Q: The target is a bacterial acylphosphatase: MPELTETRRAFRIHGRVQGVGFRMWTYRTASELGLRGTVRNMPDGTVEVVAAGPLEALDRLRTLLHEGPPAAEVARVDETEPPAGDLPAGFEIR

The starting binder is a nanobody: QVQLQESGGGLVQPGGSLRLSCAASGFTILKRIMSWVRQAPGEGREWVSDIIKNTDKTYYADSVKGRFTIARDNVKNTLYLLMDSLKSDDTAVYYCARINPGNVLSGGGDYWGQGTQVTVSS

The two are predicted to dock like this:
């Protein structure tokens, strides 16, 4: 059972990324990868993703966030300090 | 129609070097996220490296970081994996892949080549 190797990462997604289905796409993608965490729109126009799970799945999510859903135009993905505190048991849109 | 053809594999001693090539046709590799993935005997596929569309941004698995370099030649429409300091653990069939992010949920989206065998043995 590899679940004991859980790591937490956070990402900030820049570009044309709000109002284009990015949160729903992230929810589906992260859930398929077996990750738990959250995605939300930020007031500055970016999207915040916080995810926890195996390193390989987190690396995969990071790559996929550079693409996003078809309507998105991702300019940059920054890795940021993950917030402290509990994450949901699954992946949630906030 | 999309085609990916890997080449450059072979038998090499530990500490040696190889350059893998992936010739692509039917699409422009600069405009896609491209990856190398490997599969050792009796194991699942293991991600090795990505190069991000429209940029030189790259990512590597920890197991190869500092030893492998992903690159692309946009004139030849060819993806490369430069492999240095090879170890026996690197023995695998290596595939290049065009990543299709919209198909994570459908289970069928990434396009793969046929693979090239790399064998590292003393």
């Amino acid at each position: 059972m590899p679940e004991l190797t859980e790591t937490r990462r956070a990402f900030r997604i820049h570009g044309r990324v709000q109002g284009v289905g990015f949160r729903m796409w992230t929810y589906r993608t992260a859930s398929e990868l077996g990750l738990r965490g959250t995605v939300r729109n930020m007031p500055d126009g970016t999207v915040e993703v916080v995810a926890a799970g195996p390193l390989e799945a987190l690396d995969r999510l990071r790559t996929l966030l550079h693409e996003g859903p078809p309507a998105a135009e991702v300019a940059r993905v920054d890795e940021t300090e993950p917030p402290a505190g509990d994450l949901p048991a699954g992946f949630e849109i906030r | 129609q999309v085609q990916l053809q890997e080449s450059g594999g072979g038998l090499v001693q530990p500490g040696g070097s190889l350059r893998l090539s992936c010739a692509a046709s039917g699409f422009t590799i600069l405009k896609r996220i491209m990856s190398w993935v490997r599969q050792a005997p009796g194991e699942g596929r293991e991600w090795v490296s990505d190069i991000i569309k429209n940029t030189d941004k790259t990512y590597y698995a920890d197991s190869v970081k500092g030893r492998f370099t992903i690159a692309r030649d946009n004139v030849k429409n060819t993806l490369y994996l430069l492999m240095d300091s090879l170890k026996s653990d690197d023995t695998a069939v290596y595939y290049c892949a065009r990543i299709n992010p919209g198909n994570v949920l459908s289970g069928g989206g990434d396009y793969w080549g046929q693979g090239t065998q790399v064998t590292v043995s003393s």

Which site are we considering?

A: A mostly helical surface, including target W25, T29, E32 and much of the stretch from D59 to G68. Every structure and outcome here reflects a computed view of the interface rather than a laboratory measurement. Numbering runs sequentially along each chain, without an antibody scheme.

Q: If I introduce I33L/D50N into the binder, does predicted binding go down?

A: Yes, it drops. These swaps reshape a CDR1 hydrophobic residue and remove a CDR2 negative charge. Neither the start nor the variant docks reliably, so contacts cannot explain why.

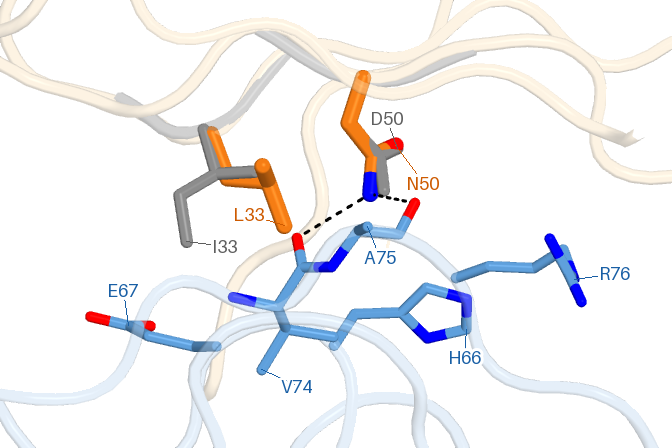
I33L/D50N near target H66, E67 and R76, with the old binder overlaid on the new pose, old side chains gray, new ones orange and target residues blue. Here and below, any dashes link polar atoms that lie close in one sampled model; some don't hold up in repeat predictions, and the text doesn't count them.

Q: Any binding penalty from I33E/Y59S?

A: Yes, a predicted penalty against the start. CDR1 gains a charge and CDR2 loses an aromatic ring, but again there is no dependable placement to interpret.

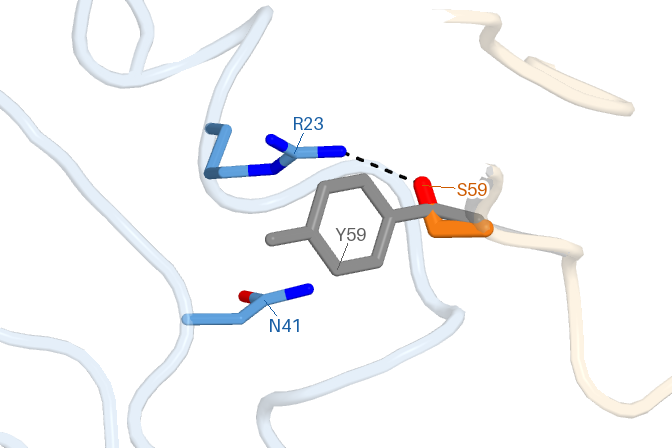
Y59S near target R23 and N41, with the old binder overlaid on the new pose.

Q: Is the P101A variant predicted to be the better binder?

A: No, predicted worse than the start. Alanine may loosen CDR3 where proline restrains it, though neither design's contacts can be trusted.

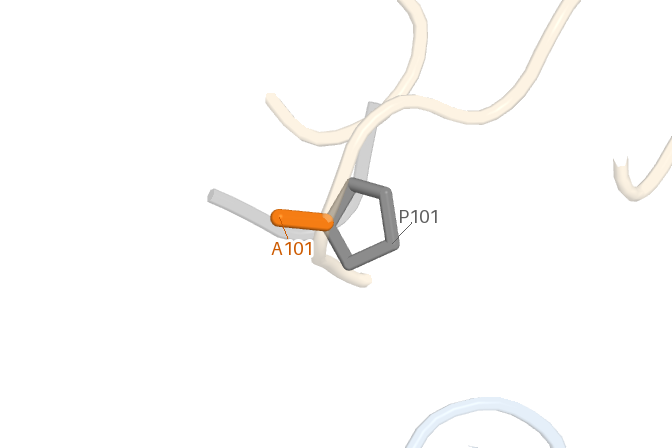
P101A, with the old binder overlaid on the new pose and no target residue near enough to draw.

Q: Does I99V make the binder stick better?

A: Yes, predicted binding improves greatly, and this becomes the running best. A well-defined complex now emerges, with V99 in CDR3 resting against target T63. Valine is one carbon smaller than isoleucine, which suggests that space here is tight.

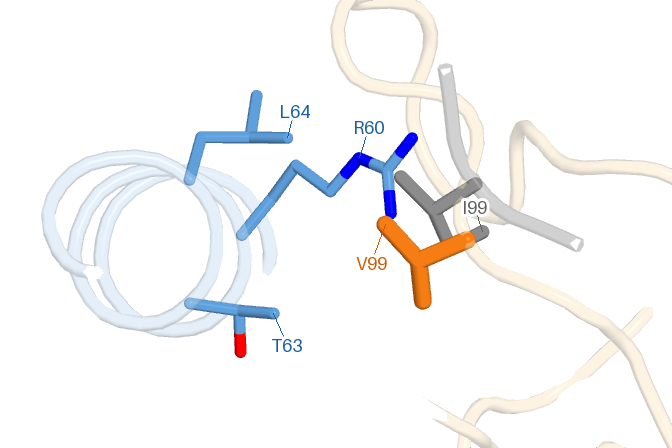
I99V with target R60, T63 and L64.

Q: With V99 kept, does P101A make a better or a worse binder?

A: A far worse one, by prediction. Binder P101 lies against target E67, and with alanine the docking becomes uncertain. Proline's stiffness may support CDR3 in this particular sequence.

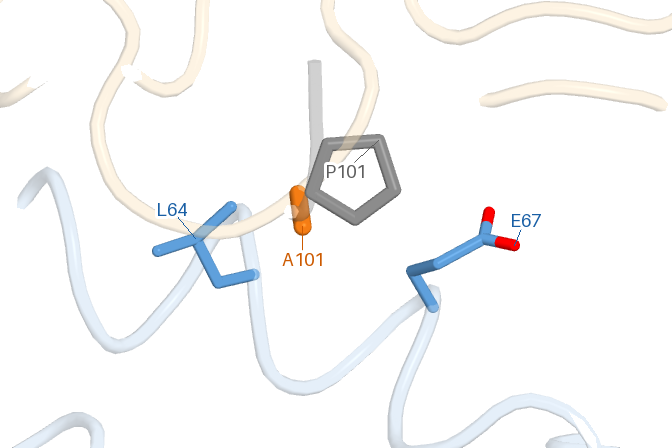
P101A overlaid on the earlier pose, with target L64 and E67.

Q: Does K53N/N103E favour or disfavour binding?

A: It strongly disfavours predicted binding. K53 in CDR2 forms a salt bridge with target E67, while N103 in CDR3 has no consistent partner. The variant has no reliable placement. Removing a positive charge and adding a negative one may suit this site poorly, but the trial cannot separate the two.

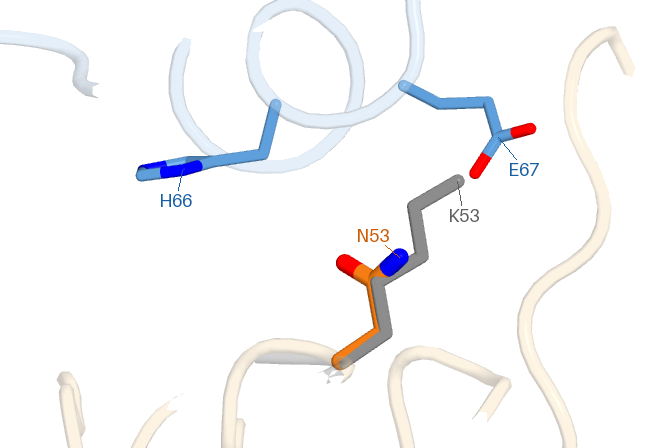
K53N overlaid on the earlier pose, with target H66 and E67.

Q: If I introduce L30G, does binding go down?

A: Yes, it is predicted to drop. Neither residue at this CDR1 position steadily touches the target, so contacts offer no explanation. Glycine might make the loop too flexible.

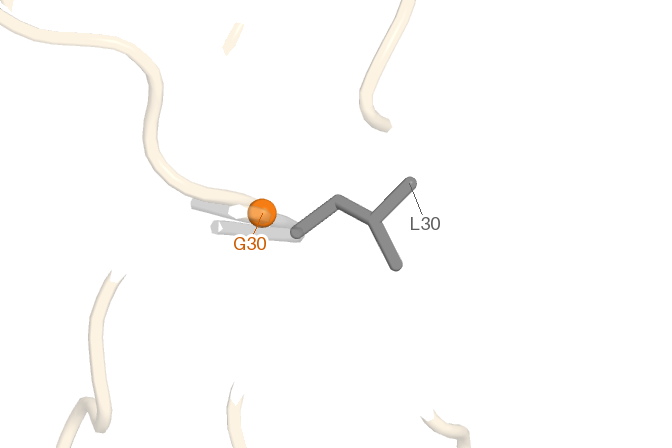
L30G, with no target residue near enough to draw.

Q: Any penalty from I33H?

A: Yes, a large predicted one. Binder I33 nestles against target T63 and H66, and the histidine variant finds no clear docking. A polar ring probably fits there less well than a branched hydrocarbon.

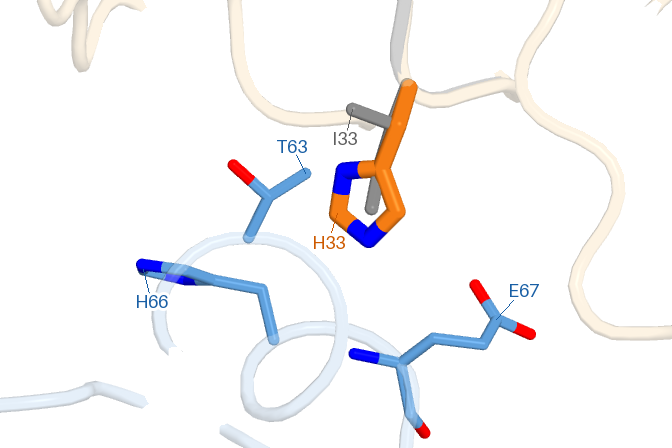
I33H overlaid on the earlier pose, with target T63, H66 and E67.

Q: Is N103Q predicted to be the better binder?

A: No, predicted comparable. Unlike N103, binder Q103 makes a backbone hydrogen bond to target R60, and its neighbour V104 gains one too. The added bonds bring no clear benefit, so the running best still carries only I99V.

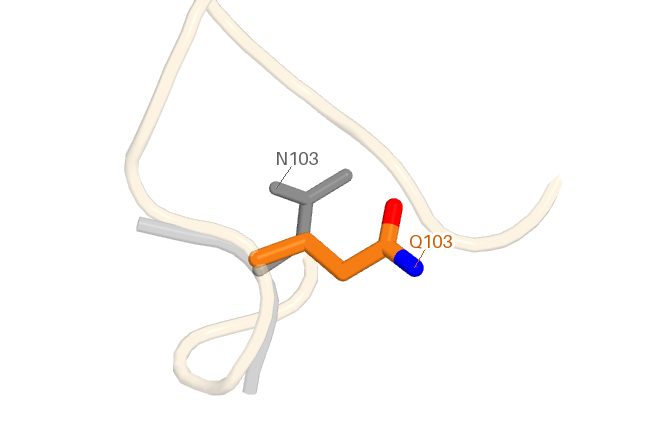
N103Q, shown without target residues.

Q: Does I33N/L105F make the binder stick better?

A: No, predicted binding gets much worse, and the placement becomes doubtful. Binder I33 meets target T63 and H66, whereas L105 in CDR3 has no lasting contact. Losing the isoleucine is a plausible cause, although phenylalanine may contribute.

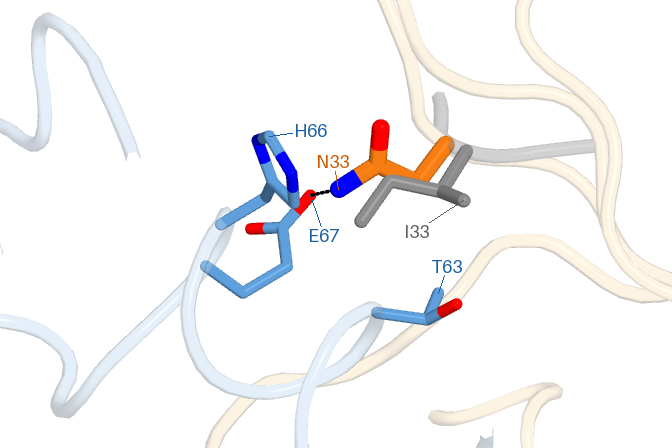
I33N with target T63, H66 and E67.

Q: Does I52V make a better or a worse binder?

A: A far worse one in the predictions. I52 in CDR2 leans on target H66, and with valine no convincing complex forms. The extra carbon may be needed to reach the histidine ring, so the trim that helps at binder position 99 hurts here.

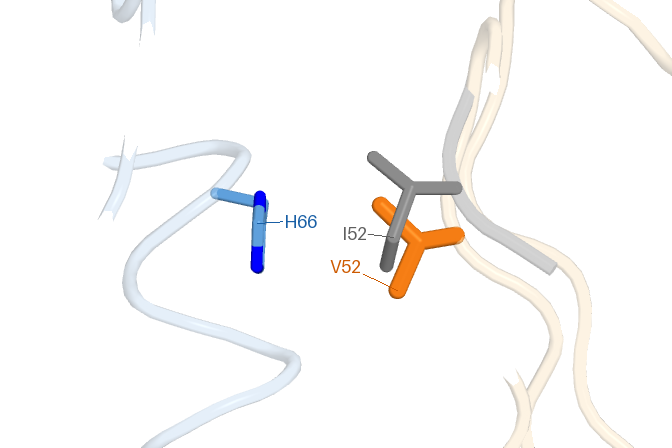
I52V with target H66.

Q: Does I52P/L105Y favour or disfavour binding?

A: It strongly disfavours modelled binding, leaving the docking unresolved. Proline replaces the isoleucine that meets target H66 and could distort CDR2. Tyrosine adds bulk where binder L105 has no regular partner, and its share is unknown.

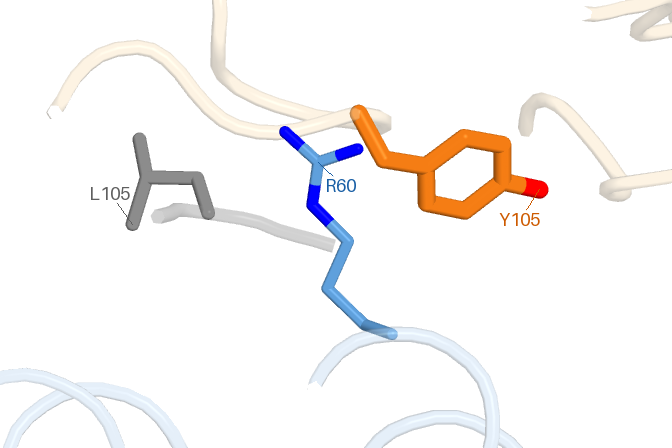
L105Y overlaid on the earlier pose, with target R60.

Q: If I introduce G109Y, does binding go down?

A: No, predicted binding rises sharply, making I99V/G109Y the running best. G109 in CDR3 only grazes target R60, whereas tyrosine lies against it and forms a hydrogen bond. Arginine's long, flat-ended side chain is a natural partner for an aromatic ring. Binder P101 also gains contact with target W25.

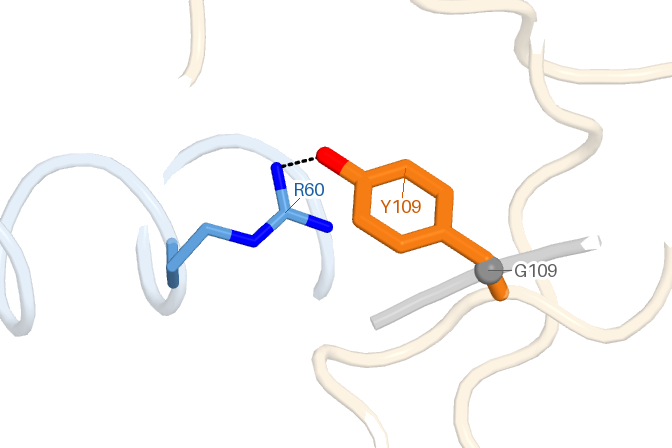
G109Y with target R60.

Q: Any penalty from V99W on that design?

A: Yes, a large predicted penalty. Binder V99 now just brushes target L64, and the tryptophan variant cannot be placed reliably. With valine also beating isoleucine, the likely lesson is that this position has little room.

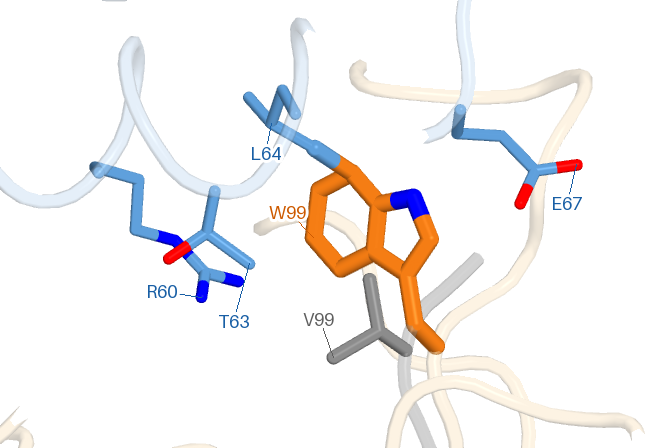
V99W with target R60, T63, L64 and E67.

Q: Is I33Q/I52T predicted to be the better binder?

A: No, predicted far worse, with no settled docking. In the running best, both isoleucines press on target H66, and binder I33 also reaches target E67. Polar replacements probably weaken this hydrophobic cover around the histidine.

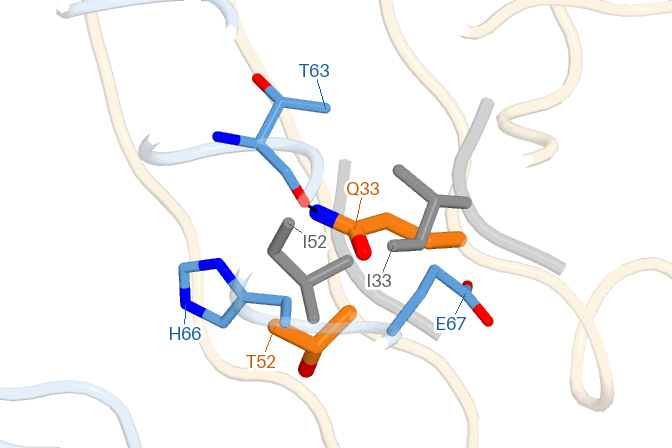
I33Q/I52T with target T63, H66 and E67.

Q: Does Y59G/G108A make the binder stick better?

A: No, predicted binding falls steeply and the pose becomes uncertain. Binder Y59 lies across target R62 and H66 and hydrogen-bonds to the histidine, and glycine removes its entire side chain. G108 in CDR3 only skims target R60, but alanine could alter the loop, so either swap may matter.

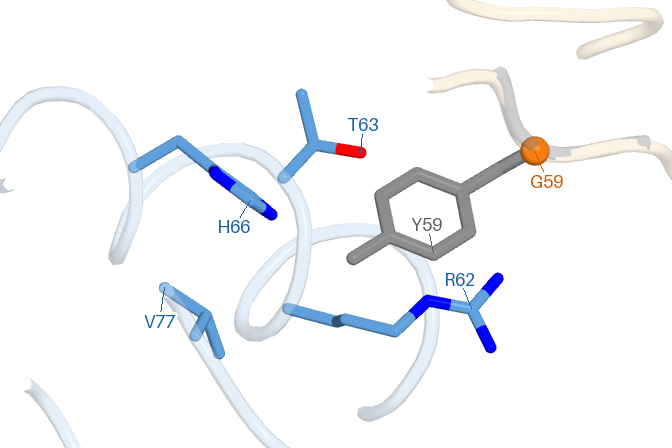
Y59G overlaid on the earlier pose, with target R62, T63, H66 and V77.

Q: Does K57I/P101A make a better or a worse binder?

A: A better one, by prediction, and both swaps join the running best. CDR2 position 57 has only glancing contact with target H66 before and after. Binder A101 keeps proline's packing against target W25 and E67 and adds backbone hydrogen bonds to both. Elsewhere, binder V104 gains contact with target T29, while binder K53 loses its salt bridge to target E67.

Alanine offers a backbone NH and freedom that proline lacks, which may help in this setting. Yet P101A alone ranks lower in both earlier backgrounds, and K57I is never tested alone, so neither can take the credit.

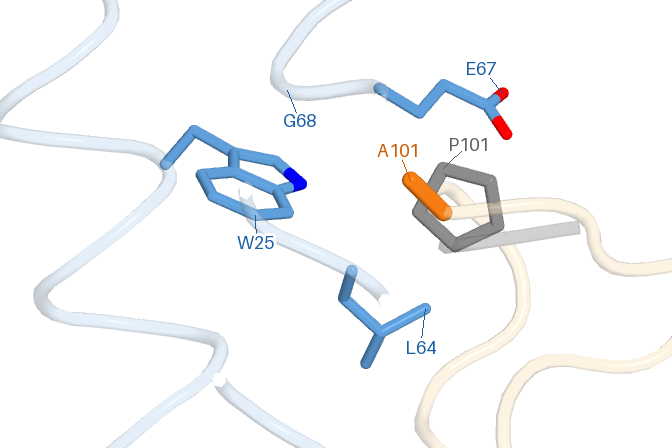
P101A with target W25, L64, E67 and G68.

Q: Which design is best overall?

A: The one carrying K57I/I99V/P101A/G109Y, which has a confidently modelled interface and is predicted to bind far better than the start: QVQLQESGGGLVQPGGSLRLSCAASGFTILKRIMSWVRQAPGEGREWVSDIIKNTDITYYADSVKGRFTIARDNVKNTLYLLMDSLKSDDTAVYYCARVNAGNVLSGGYDYWGQGTQVTVSS

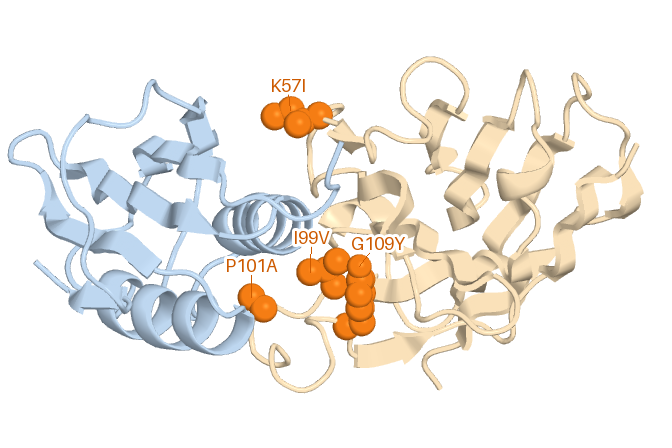
The final complex, with the target pale blue, the binder pale orange and side chains that differ from the start as orange spheres.

Q: What does this target want from a binder?

A: The predictions favour enclosing target H66 with hydrophobic binder I33 and I52 and aromatic Y59, which also covers target R62. Alongside them, binder D50 hydrogen-bonds to target T63 and framework W47 rests on target D59, though no trial isolates either.

In CDR3, they favour a compact valine at 99 and a tyrosine at 109 against target R60, which binder G107 also holds through a backbone hydrogen bond. Binder A101 meets target W25 and E67, but is favoured only in the design that also has I57 and Y109. Hydrophobic binder V104 and L105 extend the interface to target E32, with V104 also reaching target T29.

The predictions argue against polar residues at binder position 33, shortening I52, adding bulk at 99 and putting glycine at 30. They also favour judging each swap in context, since an extra hydrogen bond need not help and the same swap can fare differently as the rest of the binder changes.